# Design review: a 64-residue minibinder against a Ralstonia OmpA family protein

The surface covered by this binder has two characters. On one side, a helix of the target offers greasy and charged side chains together, with a tryptophan in the loop after it. On the other, a group of strands presents small hydrophobic residues, a tyrosine and several acidic side chains. The chain's first few residues lie between them and pair with the binder along its backbone.

The target is an OmpA family protein from Ralstonia, possibly one domain of it. Proteins of this family are typically found in the outer membrane of Gram-negative bacteria. Every structure and every binding effect described here was computed; none was measured.

Target sequence: MVDLSFAPGSAQLTTAERVKLVRLLEMIKEKWCPLEGVGVSSHVDATEAADAPARAALAKKRADEVVSELKAFGVPSHILYAESDKHVARPLPWTGIVEVEAVGGSYQMPCPSPQNEHGFHVPVGH

Starting binder sequence: MRTTIVREPIVYEGVPWFAFQLFDEDTGTPVSPVMVILATQSTEEEARRRFLRMYRGYKRWRNR

Here is the predicted structure of the unmutated complex.
């Protein structure tokens, strides 16, 4: 998992945060057999948006941006999930963070699961 | 009766990661996938709590 930080009120993914994604994904390509899922969770509170619809919209826009980047790096859409952020009226210690989690099997190589065109070992069907 | 087992931290190209997996104490078999957390962004204790939250989210997605 990596924490991606966003500036207050922004959904723009910076180069520094993109580097965190690359580090996660390169480690996964080498070490995971198989990659079973990638989860995206966005956290927004009242310090970033005045009302609940605005908080939900900002949370979704950030999550959509991160999902778009993950797809561009080659994460298959069928193992990619985004949870709706729990937007809250009170301040959070981790507001403005999008968490990207990766879940997988083991560090066993050679991997019996085939690599996709982007180098990820995806689960084999039955 | 399930436990979290902290796997040995992984260093990949100079970047440290915590690794977590739940095991069934009675059978000694894994009951969760392995999840990794960038070690420079949190303490191990914080990362373990986040792992449990992440695992619950993963289960909801898998069971939809």
């Amino acid at each position: 998992m990596v924490d991606l930080s966003f500036a207050p009120g922004s959904a723009q993914l910076t180069t520094a945060e993109r580097v965190k994604l690359v580090r996660l994904l390169e480690m996964i390509k080498e070490k995971w057999c198989p990659l079973e899922g990638v989860g995206v969770s966005s956290h927004v509170d009242a310090t970033e948006a005045a009302d609940a619809p605005a908080r939900a919209a900002l949370a979704k826009k950030r999550a959509d941006e991160v999902v778009s980047e993950l797809k561009a790096f080659g994460v298959p859409s069928h193992i990619l999930y985004a949870e709706s952020d729990k937007h809250v009226a009170r301040p959070l210690p981790w507001t403005g963070i999008v968490e990207v989690e990766a879940v997988g099997g083991s560090y066993q190589m050679p991997c019996p699961s085939p690599q996709n065109e982007h180098g990820f070992h995806v689960p084999v069907g039955h | 009766m399930r436990t979290t087992i902290v796997r040995e931290p992984i260093v990949y190209e100079g970047v440290p990661w915590f690794a977590f997996q739940l095991f069934d104490e009675d059978t000694g078999t894994p009951v969760s996938p392995v999840m990794v957390i960038l070690a420079t962004q949190s303490t191990e204790e914080e990362a373990r709590r986040r792992f449990l939250r992440m695992y619950r989210g993963y289960k909801r997605w898998r069971n939809r």

In the starting model, the binder met the target's helix through Y12, V15 and W17. Its fourth strand, V34 to L38, ran beside the target's M1 and G104, with backbone hydrogen bonds to both. Its helix carried R50, R53, M54, Y58, R60 and W61 across the target's strands, where D3, E36, E83, E99 and E101 supply negative charge. Each variant below was built on the current lead, meaning the best design up to that point.

## 1. R to A at position 50

R50 sits on the binder's helix. In the starting design it lay against the target's M1 and formed salt bridges with the target's D3 and E99.

Were the binder to take on R to A at position 50, the predicted result would be no clear change in binding. The starting design remained the lead, with R50 in place.

A50 still rested against M1, but both salt bridges were gone. A likely reading is that these charge pairs added little overall, perhaps because other arginines lie near the same acidic patch.

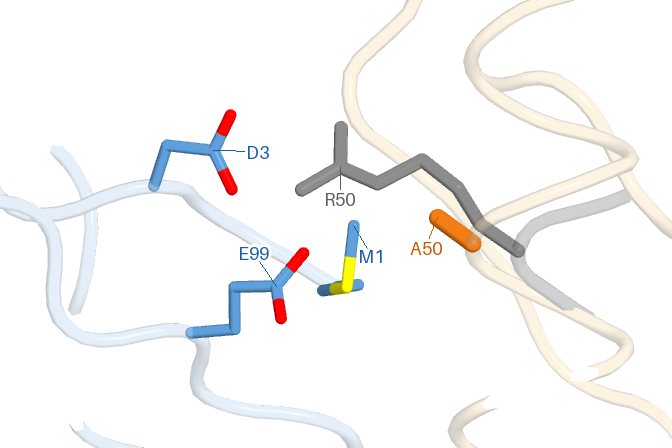
R to A at position 50 on the binder, with the old side chain in gray, the new one in orange and the target's M1, D3 and E99 in blue. These views use one predicted model apiece and draw its polar contacts as dashes; the description keeps to bonds found in a majority of the models.

## 2. Y to M at position 12 with V to I at position 34

This variant carried two substitutions. Y12, on the binder's first strand, lay against the target's E26, M27 and E30, and its side chain hydrogen-bonded to E30 and to the backbone of E26. V34, on the fourth strand, touched the target's W32 and shared a backbone hydrogen bond with G104.

Note on the pair: predicted binding went down, and neither substitution was carried forward.

The model did not settle on a reliable placement for either new side chain, so the contacts cannot explain the result. Nor can this variant say which substitution was responsible.

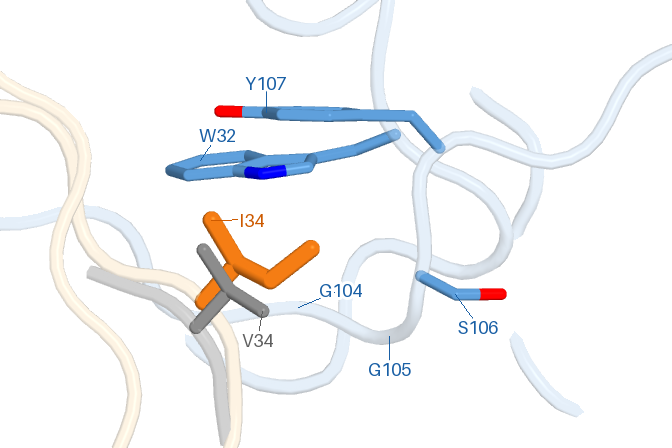
V to I at position 34 on the binder, from the variant that also changed position 12, with the target's W32, G104, G105, S106 and Y107.

## 3. Y to M at position 12

Here the position 12 substitution was made alone, with V34 left as it was. The residue at stake was again Y12, with its contacts to the target's E26, M27 and E30.

In silico, the variant's affinity declined relative to the current lead, and Y12 stayed.

The substitution was therefore enough to cause a predicted loss by itself; the effect of V to I at position 34 remained unknown. M12 again had no dependable placement. Methionine has neither an aromatic ring nor a hydroxyl, and the absence of one or both probably mattered on this mixed greasy and charged stretch of helix.

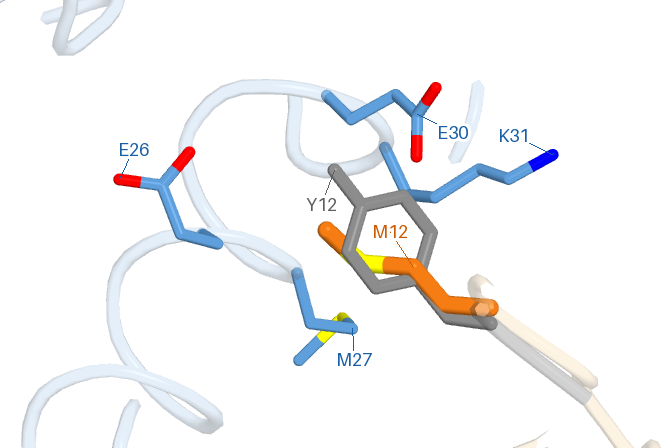
Y to M at position 12 on the binder, beside the target's E26, M27, E30 and K31.

## 4. M to A at position 54

M54, on the binder's helix, reached the target's M1 and E101.

Were the binder to take on M to A at position 54, the result would be a predicted improvement in binding. The substitution was carried forward, and this variant became the current lead.

A54 made only marginal contact with M1 and E101, so the gain did not come from added contacts. One inference is that the long methionine was a poor fit here, and that a small side chain suits the space better.

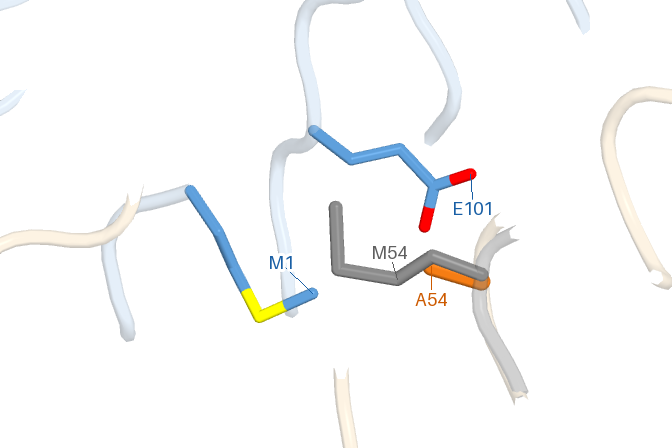
M to A at position 54 on the binder, near the target's M1 and E101.

## 5. V to P at position 36

V36, in the middle of the binder's fourth strand, shared a backbone hydrogen bond with the target's M1 and lay against M27 and W32.

Note on V to P at position 36: predicted binding went up. Proline was kept, and the lead now carried A54 and P36.

Proline often disrupts strands, yet P36 retained the backbone hydrogen bond with M1 and the contacts with M27 and W32. Nearby, the binder's I10 gained contact with the target's K31 and W32, and the backbone of V34 gained a hydrogen bond to W32. Proline's rigidity may have helped hold this segment in place, though the contacts do not prove it.

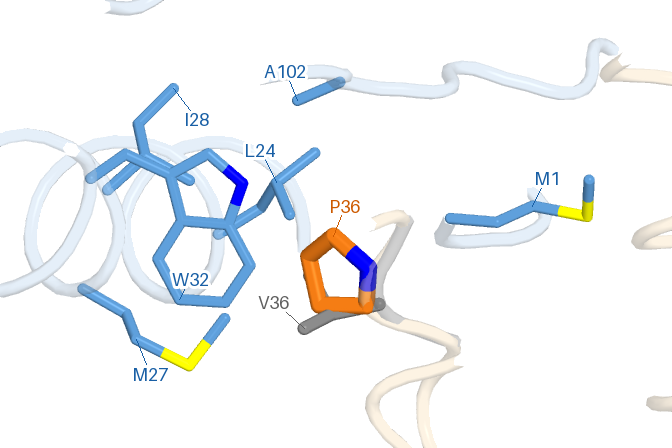
V to P at position 36 on the binder, with the target's M1, L24, M27, I28, W32 and A102.

## 6. A to I at position 54 with Y to F at position 58

Two substitutions on the binder's helix were made together. A54 made slight contact with the target's M1 and E101. Y58 hydrogen-bonded to the target's E36 and lay against Y81 and V103.

In silico, the variant's affinity declined relative to the current lead, so A54 and Y58 were both retained.

I54 made fuller contact with M1 and E101. F58 kept V103 but lost Y81 and the hydrogen bond to E36, as expected once the hydroxyl was removed. That lost polar contact may have contributed, but the variant cannot separate it from the added bulk at position 54.

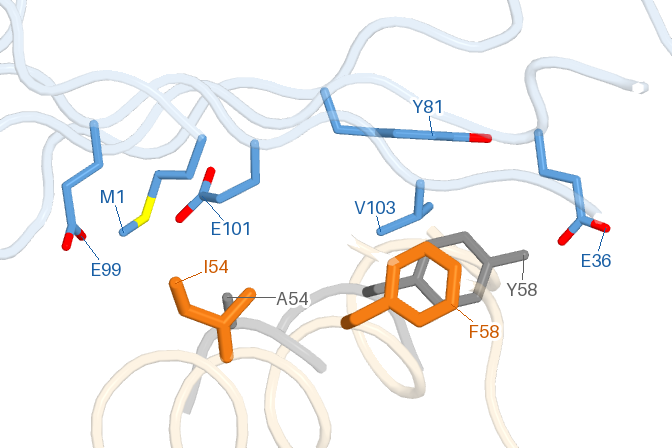
Y to F at position 58 and A to I at position 54 on the binder, with the target's M1, E36, Y81, E99, E101 and V103.

## 7. G to R at position 57

G57, on the binder's helix, had no side chain to offer and only grazed the target's E83.

Were the binder to take on G to R at position 57, the result would be a predicted improvement in binding. R57 was carried forward, joining A54 and P36 in the lead.

R57 formed salt bridges with the target's E99 and E101, hydrogen-bonded to S41, and lay against S41 and E83. Some contacts elsewhere were lost, including the salt bridge between the binder's R53 and E99. The likely reason for the gain is charge: a long, positive side chain now faced a cluster of glutamates.

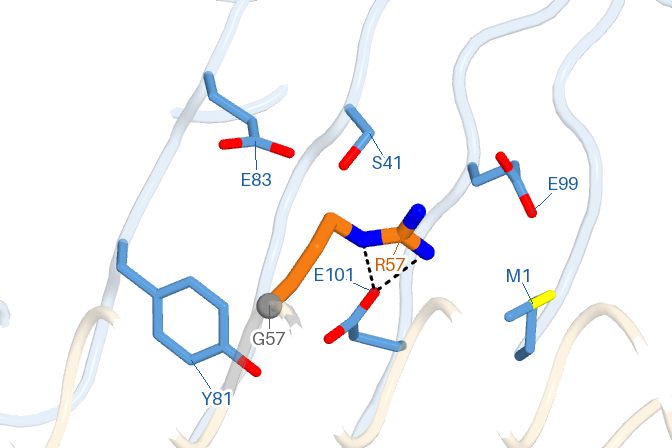
G to R at position 57 on the binder, among the target's M1, S41, Y81, E83, E99 and E101.

## 8. V to F at position 15

V15, on the binder's second strand, lay against the target's R23.

Note on V to F at position 15: predicted binding went down, and V15 stayed.

F15 touched the same R23, and the binder's Y12 even regained a hydrogen bond to the target's E30. The listed contacts therefore do not account for the loss. The larger ring may simply be harder to accommodate.

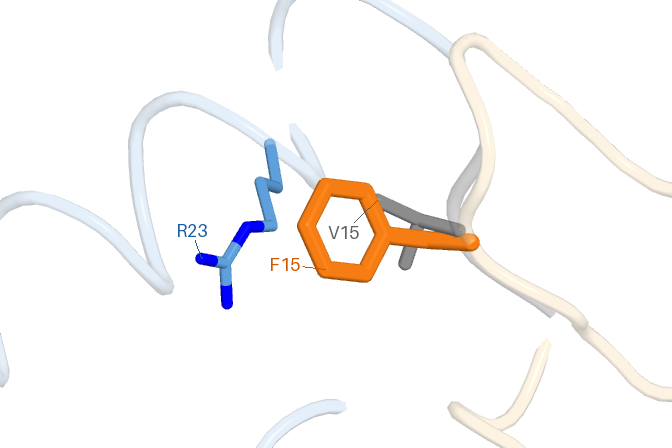
V to F at position 15 on the binder, beside the target's R23.

## 9. L to Y at position 38

L38, on the binder's fourth strand, shared a backbone hydrogen bond with the target's M1 and set its side chain against V2.

In silico, the variant's affinity declined relative to the current lead, and L38 was retained.

Y38 kept the backbone hydrogen bond but lost the contact with V2. The binder's Y12 also lost its contact with the target's K31. A plausible reason is that the greasy leucine matched V2 better than the bulkier, more polar tyrosine.

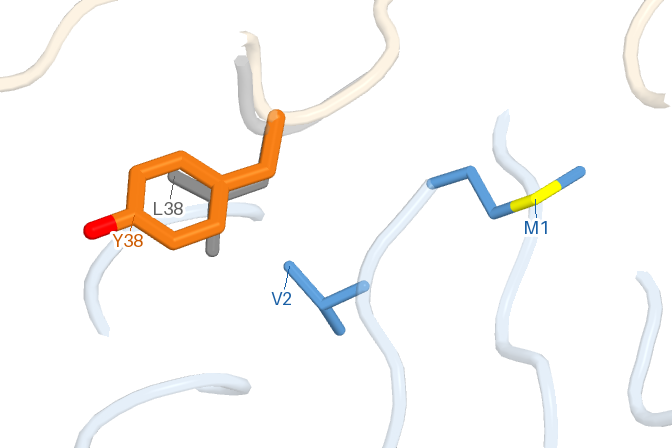
L to Y at position 38 on the binder, with the target's M1 and V2.

## 10. W to F at position 61

W61, near the end of the binder's helix, lay against the target's I79 and Y81.

Were the binder to take on W to F at position 61, the predicted result would be no clear change in binding. The lead kept W61.

F61 touched the same two residues. Phenylalanine is smaller but still aromatic and hydrophobic, which probably explains why it served about as well.

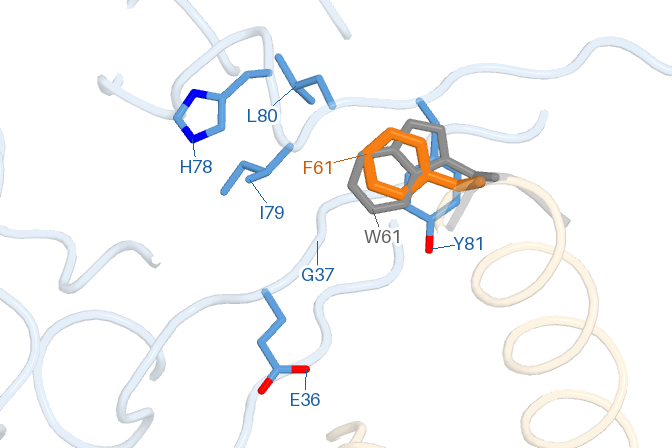
W to F at position 61 on the binder, with the target's E36, G37, H78, I79, L80 and Y81.

## 11. A to K at position 19

A19, on the binder's second strand, had no steady contact with the target.

Note on A to K at position 19: predicted binding stayed put, or close to it, and A19 remained in the lead.

K19 lay against the target's W32, and the binder's Y12 gained a hydrogen bond to E30. Neither addition moved the prediction noticeably; the lysine's new contact may be too weak to matter.

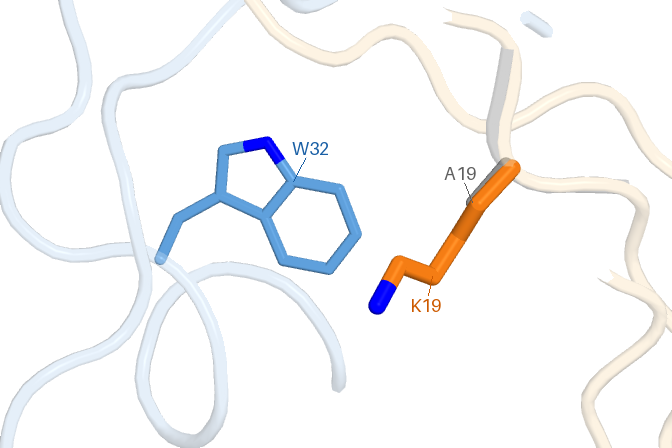
A to K at position 19 on the binder, near the target's W32.

## 12. Y to F at position 12

In the current lead, Y12 lay against the target's E26, M27, E30 and K31, without a hydrogen bond from its hydroxyl.

In silico, the variant's affinity was about on par with the current lead. Y12 was kept.

F12 held E26, M27 and E30 but lost K31. Since removing the hydroxyl cost little, the aromatic ring probably does most of the work here. That also fits the decline seen with methionine.

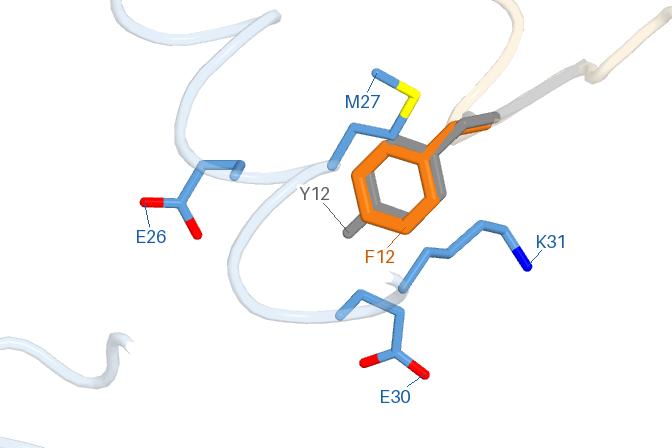
Y to F at position 12 on the binder, beside the target's E26, M27, E30 and K31.

## 13. A to L at position 54

A54 now touched only the target's E101.

Were the binder to take on A to L at position 54, the result would be a predicted loss of binding. Alanine stayed.

L54 touched both M1 and E101, and the binder's R53 regained its salt bridge with E99, yet the prediction worsened. As with the original methionine, extra bulk appears unwelcome at this position, even when it brings more contact.

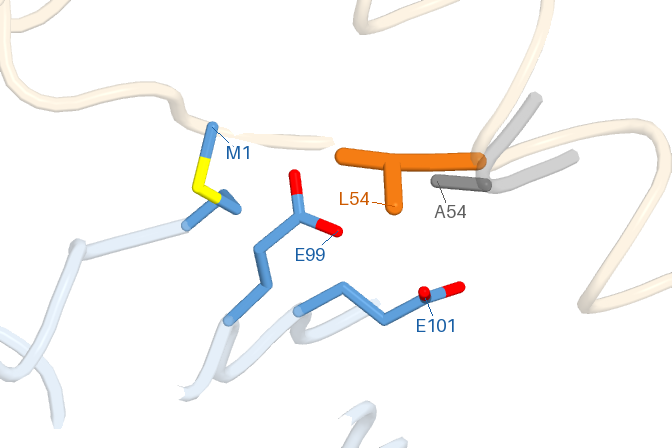
A to L at position 54 on the binder, with the target's M1, E99 and E101.

## 14. Y to R at position 58

Y58 hydrogen-bonded to the target's E36 and lay against Y81 and V103.

Note on Y to R at position 58: predicted binding went down, and Y58 was retained.

R58 formed salt bridges with the target's E83 and E101 and hydrogen bonds to S41 and the backbone of V40. It lost all three of tyrosine's contacts, while the binder's R60 lost its salt bridge with E83. The new charge pairs apparently did not make up for the loss of an aromatic side chain against Y81 and V103.

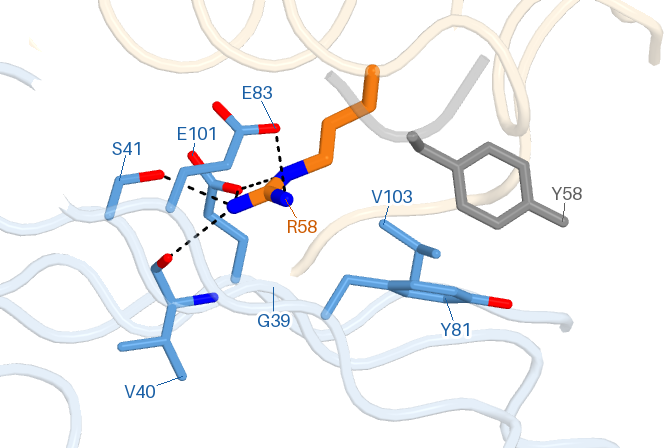
Y to R at position 58 on the binder, with the target's G39, V40, S41, Y81, E83, E101 and V103.

## 15. R to S at position 57

R57 paired with the target's E99 and E101, hydrogen-bonded to S41 and lay against S41 and E83.

In silico, the variant's affinity declined relative to the current lead, so R57 stayed.

S57 kept only a hydrogen bond to E83. The binder's R53 recovered its salt bridge with E99, but that did not rescue the prediction. Serine is short and uncharged, so it probably cannot replace arginine beside these glutamates.

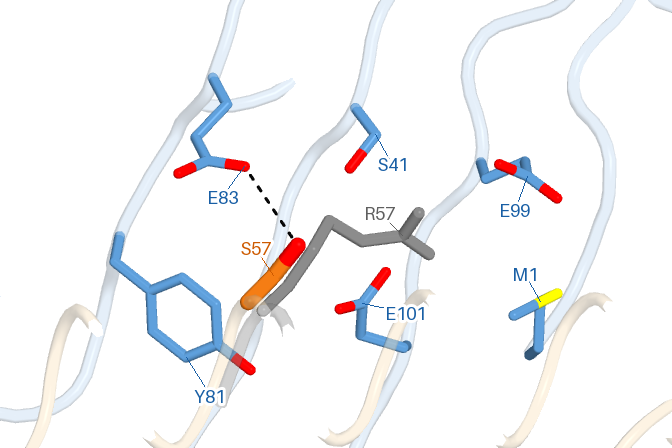
R to S at position 57 on the binder, among the target's M1, S41, Y81, E83, E99 and E101.

## 16. M to I at position 35 with W to F at position 61

Two substitutions were combined. M35, on the binder's fourth strand, lay against the target's E101 and V103. W61 lay against I79 and Y81.

Were the binder to take on both, the result would be a predicted improvement in binding. Both were carried forward, and the lead now held I35, P36, A54, R57 and F61.

I35 kept V103 and gave up E101, while F61 kept both of its contacts. W to F at position 61 had made no clear difference alone in the same lead, so the gain probably depends on I35, by itself or in combination. A compact hydrophobic side chain may suit V103 better, but M to I was never tried alone.

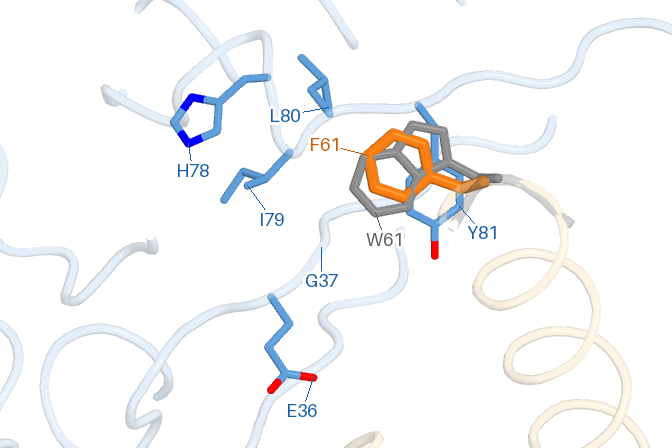
W to F at position 61 on the binder, from the variant that also changed position 35, with the target's E36, G37, H78, I79, L80 and Y81.

## 17. Y to L at position 12

In the current lead, Y12 lay against the target's E26, M27, E30 and K31, and again hydrogen-bonded to E30.

Note on Y to L at position 12: predicted binding went down, and Y12 stayed.

L12 kept M27 and E30 but lost E26, K31 and the hydrogen bond. Leucine is hydrophobic but not aromatic, which supports the view that the ring matters more here than greasiness alone.

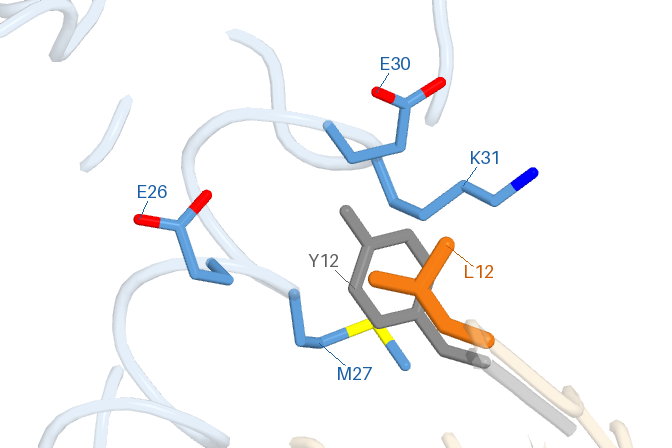
Y to L at position 12 on the binder, beside the target's E26, M27, E30 and K31.

## The final design

The best design overall was the variant that introduced I35 and F61. It differs from the start by M to I at 35, V to P at 36, M to A at 54, G to R at 57 and W to F at 61. It was predicted to bind far better than the starting design, and its modelled interface was confident.

Final binder sequence: MRTTIVREPIVYEGVPWFAFQLFDEDTGTPVSPVIPILATQSTEEEARRRFLRAYRRYKRFRNR

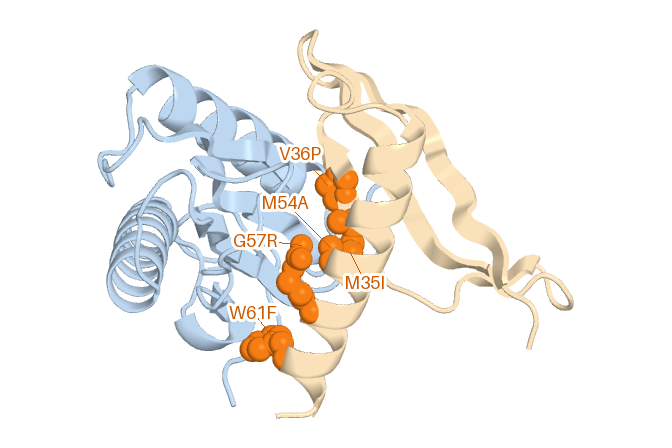
The whole final complex, with the target in pale blue, the binder in pale orange and the side chains that differ from the start shown as orange spheres.

## What this target wants from a binder

Against the target's helix, the predictions favor an aromatic side chain at position 12, next to E26, M27 and E30. Tyrosine and phenylalanine were about equal, while methionine and leucine both lost ground. Valine was preferred to phenylalanine at position 15, beside R23.

Along the binder's fourth strand, the predictions favor leucine over tyrosine at position 38, facing V2, and proline over valine at position 36, where the backbone hydrogen bond with M1 survived. Isoleucine at position 35 looks promising against V103, though it was tested only alongside F61.

On the binder's helix, position 57 calls for a long, positive side chain facing E83, E99 and E101; glycine and serine both did worse. Position 58 favors tyrosine, which joins E36, Y81 and V103. Arginine failed to replace it in the predictions, and phenylalanine was tried only with a second substitution. Position 61 accepts either tryptophan or phenylalanine against I79 and Y81.

The main things to avoid are bulk at position 54, where alanine outperformed methionine and leucine, and the assumption that more contacts mean better binding. Positive charge helps only in the right place: it was valuable at 57, apparently dispensable at 50 and unhelpful at 58.